# Shaping a minibinder for a nucleotidyltransferase-like protein

Our starting design was a helical minibinder of 72 residues, which laid its second and third helices against a nucleotidyltransferase-like protein from Actinomycetota. All the structures were computed, so take every binding effect as a prediction rather than a measurement.

The target: MYLPVDMDRVNEVLREHGVVFALVFGSHATGTAGDRSDVDLAVWSDRPIDDWALRGALPDIVDLLDLRRAPDGLAGRVAMEGIVVLDDQPTARIRWQAETRKRHLDEAFRRERFRQDFVRAHG

The starting binder: MDEVDQEEIREYGRRLQDRGHSREVKRTLRERGYPAREVNMVSGIRDNPESLDPGDPLARRVIRALREILAE

Predicted structure:
Amino acid sequence: MYLPVDMDRVNEVLREHGVVFALVFGSHATGTAGDRSDVDLAVWSDRPIDDWALRGALPDIVDLLDLRRAPDGLAGRVAMEGIVVLDDQPTARIRWQAETRKRHLDEAFRRERFRQDFVRAHG
Amino acid sequence: MDEVDQEEIREYGRRLQDRGHSREVKRTLRERGYPAREVNMVSGIRDNPESLDPGDPLARRVIRALREILAE
Repeated sequence: MYLPVDMDRVNEVLREHGVVFALVFGSHATGTAGDRSDVDLAVWSDRPIDDWALRGALPDIVDLLDLRRAPDGLAGRVAMEGIVVLDDQPTARIRWQAETRKRHLDEAFRRERFRQDFVRAHG
Repeated sequence: MDEVDQEEIREYGRRLQDRGHSREVKRTLRERGYPAREVNMVSGIRDNPESLDPGDPLARRVIRALREILAE
């Protein structure tokens, strides 16, 4: 995975703000990034983040996602396709991935049952 | 008066929820020469509008720019 940012410097900033793991997701993680693609960077902190200070200290092509506040659909995308770039608390990261993937799969299961029920009722 | 209230910030947050759209807005700010700190406030407004102080001068500058870009 190629990233147009200095990830060592980015990770330094993330640690200063209490981030304990981070994943890259989106086009850079899936290999579909163009030359001008933003870096989608999902982070998890062990303490409250000063969101504005953190975002202001990062390169402008980094599009930060705070996983503590992420919508379920987006969190599921990160859990399924994200590439780990900071892993200072691997137990927390593994647990978050497992819980989020389970929630994502449970939602897919409910959606398929609803679709089947709808087809049966209108078919 | 550069008055900004919390409801206006929430409104722009709602309008920026599409990450493709918010990236286009950030790109426009970069092209206009805004510093990284202000460009990055676009995604902060999208994701966490409630944490932004309406009285912060940086927030006011970014909201003025959004008014122009979003034609509102």

From helix 2, the binder's R19, R23 and R30 formed salt bridges with an acidic patch of the target: D38, D40 and D63. On helix 3, binder N40 hydrogen-bonded to the target's backbone, and binder D47 paired with target R55. The following loop rested against target W52 and R69.

## Mutant 1: R23K

The R23K variant was predicted to associate far more readily than the starting design. On helix 2, arginine had bridged to target D40 and D63. Lysine kept the D40 bridge and lay against D38 and D63, while binder K26 took up a bridge to D63. Binder N40 also gained a hydrogen bond to the backbone of target P59. Perhaps the smaller charged group fitted this acidic patch better. This became the running best.

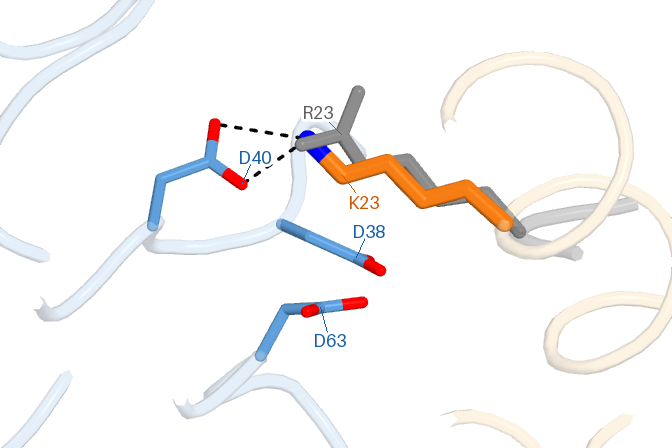
R23K beside target D38, D40 and D63, with the old side chain gray, the new one orange and target residues blue. Only one of the repeated predictions is pictured each time, with dashes for its possible hydrogen bonds; the text counts only contacts that most of the models share.

## Mutant 2: K23R/M41L

K23R/M41L greatly weakened predicted binding. The restored arginine paired with target D38 and D40, binder K26 switched from target D63 to D38, and binder S43 lost its hydrogen bond to target R55. On helix 3, leucine leaned on target W52 as methionine had. Undoing the previous gain could account for the loss, so we learned little about M41L.

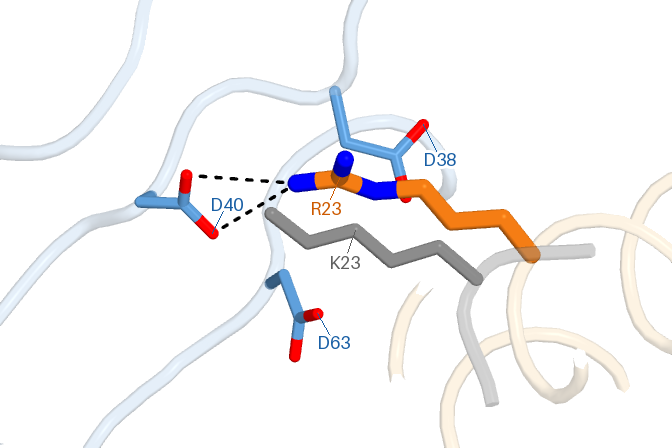
K23R with target D38, D40 and D63.

## Mutant 3: D47S

With D47S, the modelled association deteriorated sharply. The aspartate at the end of helix 3 had formed a salt bridge with target R55, whereas serine only grazed R55 and R69. Farther away, binder R30 and V39 stopped packing against target D60. A short, neutral side chain apparently could not replace a carboxylate facing arginine.

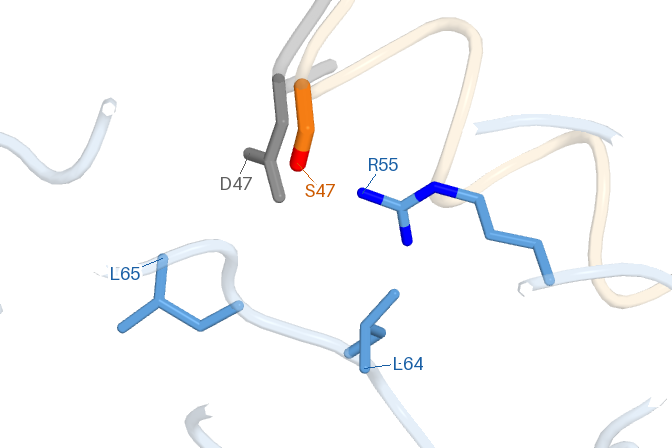
D47S near target R55, L64 and L65.

## Mutant 4: R37D/D47P

The R37D/D47P variant was predicted to associate far less readily than the running best. Binder R37 had rested on target G56, and D47 had paired with target R55, but the mutant could not be placed reliably. Proline removed a charge and may have strained helix 3, while the new aspartate may have been repelled by the target's acids. Neither substitution could be singled out.

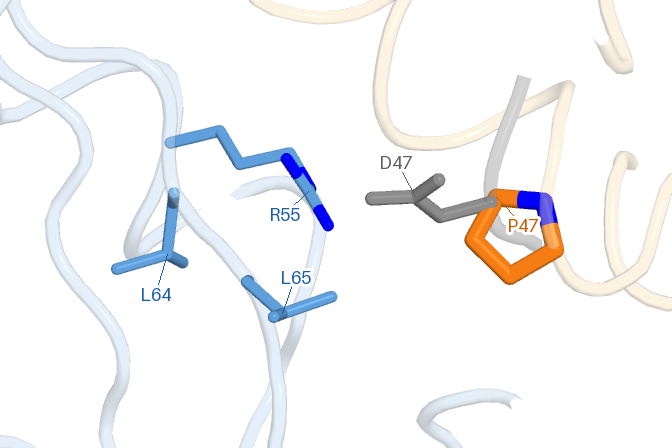
D47P with target R55, L64 and L65.

## Mutant 5: R10V/E24R

R10V/E24R improved predicted binding. Neither position 10 on helix 1 nor position 24 on helix 2 touched the target consistently, before or after. Binder R30 gained packing against target I61, and binder S43 lost its hydrogen bond to target R55, which hardly explained the gain. Reversing a negative charge on the helix facing the acidic patch might have helped at a distance, but the substitutions were only tested together. Both joined K23 in the running best.

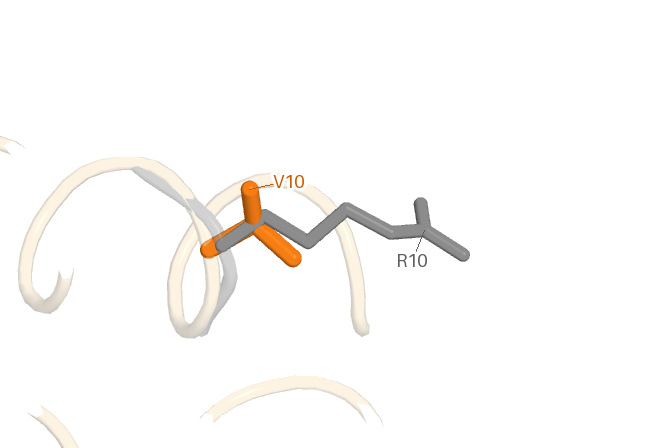
R10V, with no target residue near enough to draw.

## Mutant 6: S51D

With S51D, association seemed to deteriorate in the prediction. This loop serine had hydrogen-bonded to target W52. Aspartate packed against that ring instead and formed a salt bridge with target R69, and binder N48 gained a hydrogen bond to the target's own D51. Losing the bond to tryptophan, or bringing an acid near target D51, may have cost more than the new contacts returned.

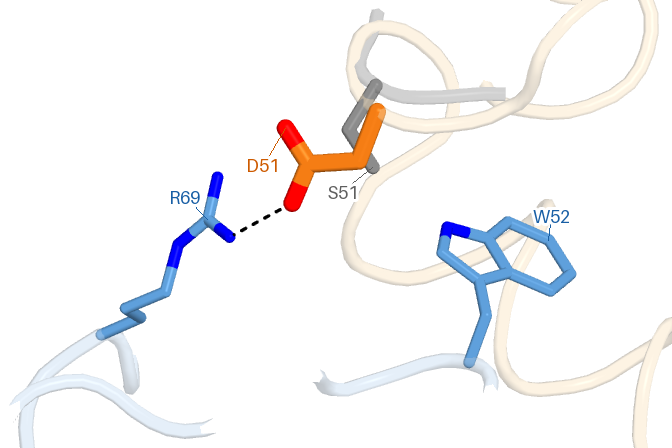
S51D beside target W52 and R69.

## Mutant 7: H21R/L58A

The H21R/L58A variant was computed to associate more readily than the running best. Position 21 on helix 2 and position 58 on helix 4 made no lasting target contact in either form, and the interface merely lost the packing of binder K23 against target D63. The contacts therefore offered no explanation, although extra positive charge could have suited the acidic site. Both substitutions were carried forward.

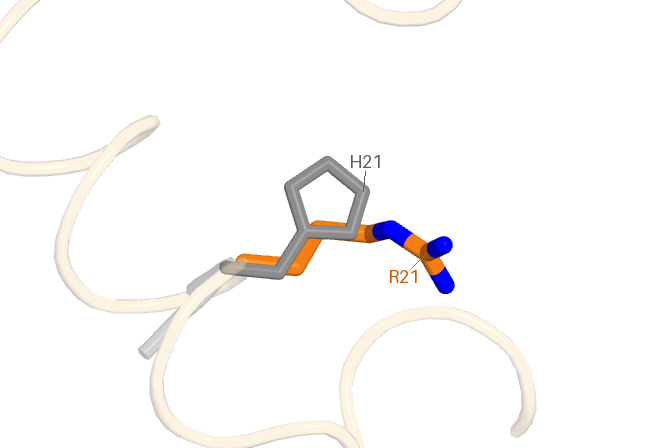
H21R, with no target residue within drawing range.

## Mutant 8: D47S/L52A

D47S/L52A severely weakened modelled binding. Serine did hydrogen-bond to target R55 this time, but the salt bridge was gone. In the loop, alanine still touched target W52, with less surface to offer than leucine. Binder N40 also lost its bond to the backbone of target P59. Since D47S alone had been costly earlier, the missing charge was a likely contributor, while the share of L52A stayed unknown.

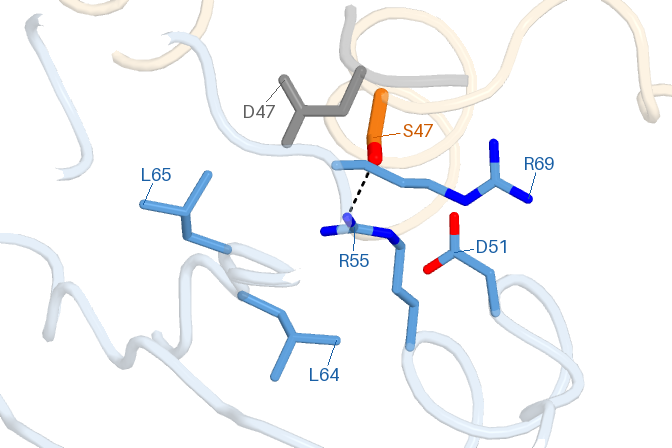
D47S among target D51, R55, L64, L65 and R69.

## Mutant 9: K23R/N40L

With K23R/N40L, predicted association fell steeply, and no dependable arrangement of the complex emerged. Consider what binder N40 had been doing: it lay against target R55 and hydrogen-bonded to the backbone of R55, L58 and P59. Leucine is similar in size, but its side chain cannot make such bonds. That plausibly mattered, though the lysine facing target D40 had been replaced too.

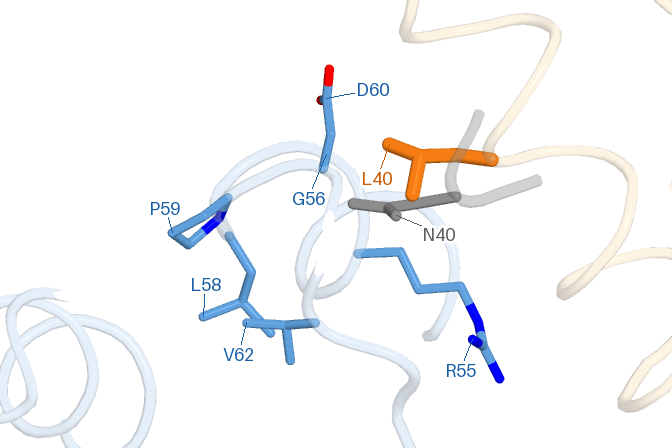
N40L with target R55, G56, L58, P59, D60 and V62.

## Mutant 10: N40E/N48L

The N40E/N48L variant was predicted to associate much less readily than the running best, and it sat differently on the target. Glutamate left asparagine's backbone partners, pairing with target R55 and contacting L65, D66 and R69. In the loop, N48 had hydrogen-bonded to target R69, whereas leucine lay against G73 and R77. One or both asparagines had presumably helped set the binder's position.

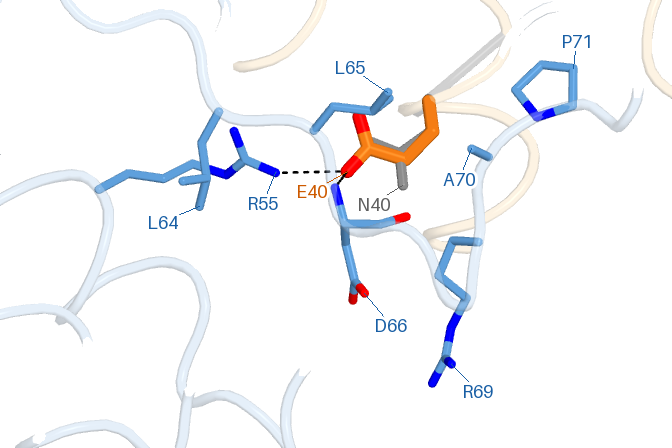
N40E near target R55, L65, D66 and R69, with the old binder laid onto the new pose.

## Mutant 11: K23R

K23R on its own weakened predicted binding. Lysine had packed against target D38 and bridged to D40, while arginine merely brushed D38. Binder R19 also lost contact with target L74, although binder R46 gained a bond to the backbone of target L64. Both side chains are positive, so the difference probably lay in their shape.

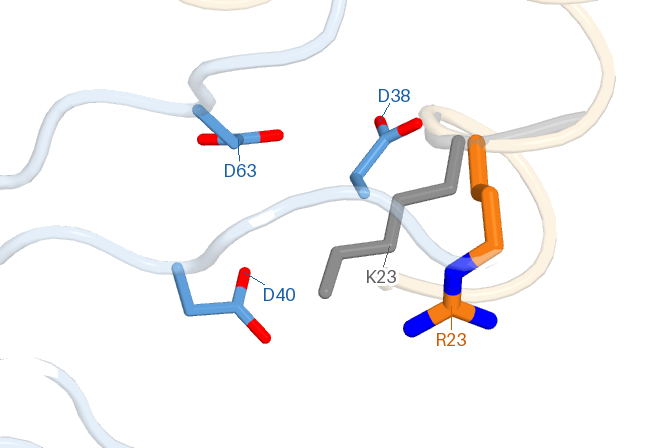
K23R beside target D38, D40 and D63.

## Mutant 12: S43Y

With S43Y, computed association deteriorated greatly, and the binder's placement became uncertain. This helix 3 serine had made only glancing contact with target R55 and D63. Light contact need not mean spare room, however, and a tyrosine ring was probably too bulky to fit between the helix and the target.

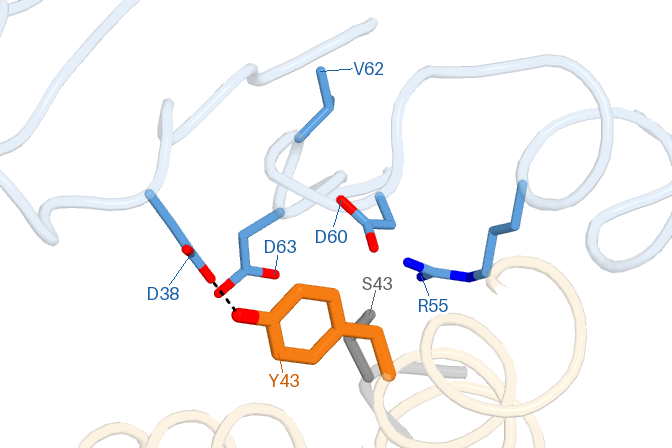
S43Y among target D38, R55, D60, V62 and D63.

## Mutant 13: N48F

The N48F variant was expected to associate less readily than the running best. The loop asparagine had both touched and hydrogen-bonded to target R69. Phenylalanine spread across target D51, W52, R55 and R69, but gave up the hydrogen bond. On this largely charged surface, broader packing seemed a poor exchange for a polar partner.

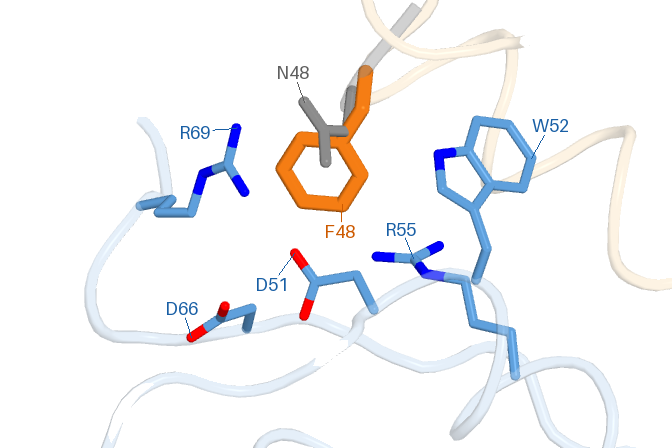
N48F with target D51, W52, R55, D66 and R69.

## Mutant 14: K23R/E31Q

K23R/E31Q weakened modelled binding. Arginine only skimmed target D38 and D40, losing lysine's salt bridge. Farther along helix 2, E31 had paired with target R36, whereas neutral glutamine found no regular partner. Because K23R alone had already hurt this same design, we could not assign a separate cost to E31Q.

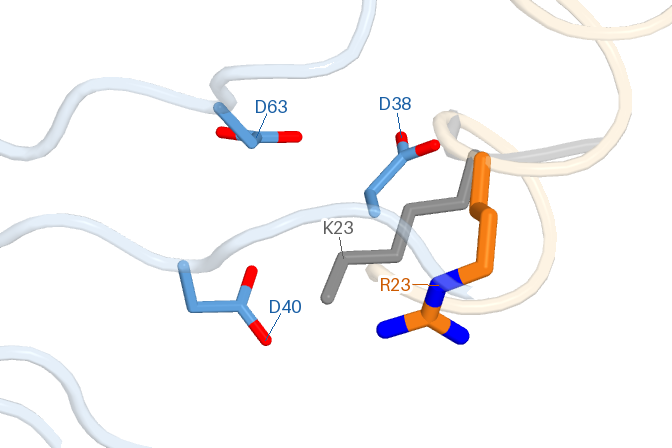
K23R near target D38, D40 and D63.

## Mutant 15: A36H

With A36H, predicted association dropped sharply. Alanine, early in helix 3, had sat against target D60. Histidine kept that contact and added a hydrogen bond, and binder R30 gained a salt bridge to the same aspartate. But binder N40 lost its bond to the backbone of target P59. The larger side chain may have disturbed the close fit against this target loop.

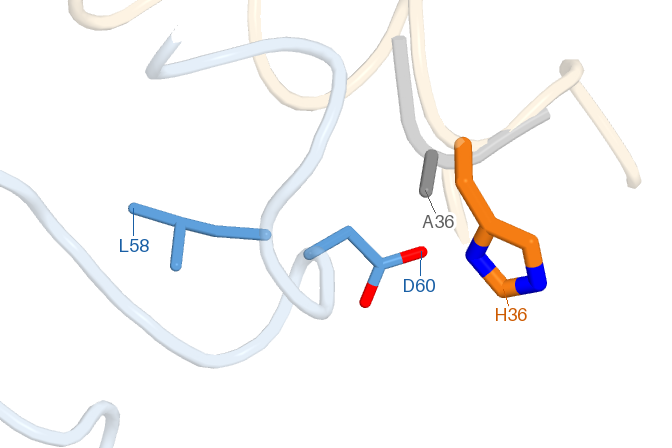
A36H beside target L58 and D60.

## Mutant 16: N40L/L52A

N40L/L52A greatly weakened predicted binding, leaving no trustworthy pose to inspect. It removed the amide that had bonded to the target's backbone and trimmed the leucine resting on target W52. Every mutant lacking N40 had now fared much worse, which suggested an anchoring role, although each carried a second substitution.

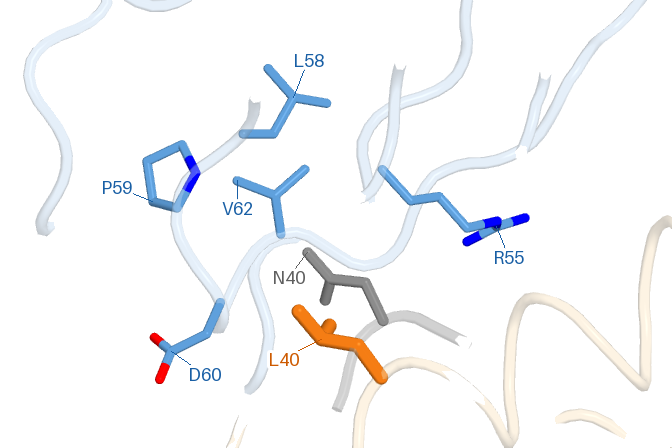
N40L near target R55, L58, P59, D60 and V62.

## The final design and what the target wants

The best design overall came from mutant 7 and carried R10V/H21R/R23K/E24R/L58A. It was predicted to bind far better than the starting design, with a confidently modelled interface.

Its sequence: MDEVDQEEIVEYGRRLQDRGRSKRVKRTLRERGYPAREVNMVSGIRDNPESLDPGDPAARRVIRALREILAE

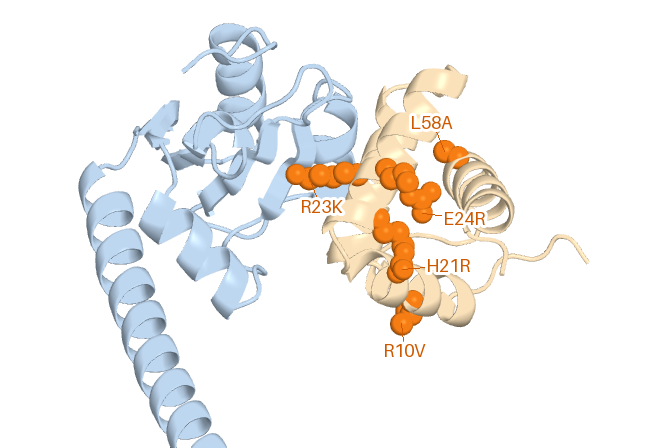
The whole final complex, with the target pale blue, the binder pale orange and side chains that differ from the start as orange spheres.

So what should we take away? Along helix 2, the predictions favored positive side chains facing target D38, D40 and D63, and specifically lysine over arginine at binder position 23. Binder R19, K26 and R30, with R46 from helix 3, also bridged to that patch, though they were never varied. Away from the interface, the retained pairs each added net positive charge, a possible but unproven reason for their benefit.

On helix 3, the predictions favored aspartate at 47 opposite target R55, small residues at 36 and 43 and, from paired substitutions only, asparagine at 40 against the target's backbone. In the loop, they favored neutral hydrogen-bonding residues, N48 for target R69 and S51 for target W52, with binder M41 and L52 supplying hydrophobic contact to that tryptophan.

They argued against adding bulk at binder positions 36 and 43, removing the charge at 47, or trading the hydrogen bonds at 40, 48 and 51 for packing or new salt bridges.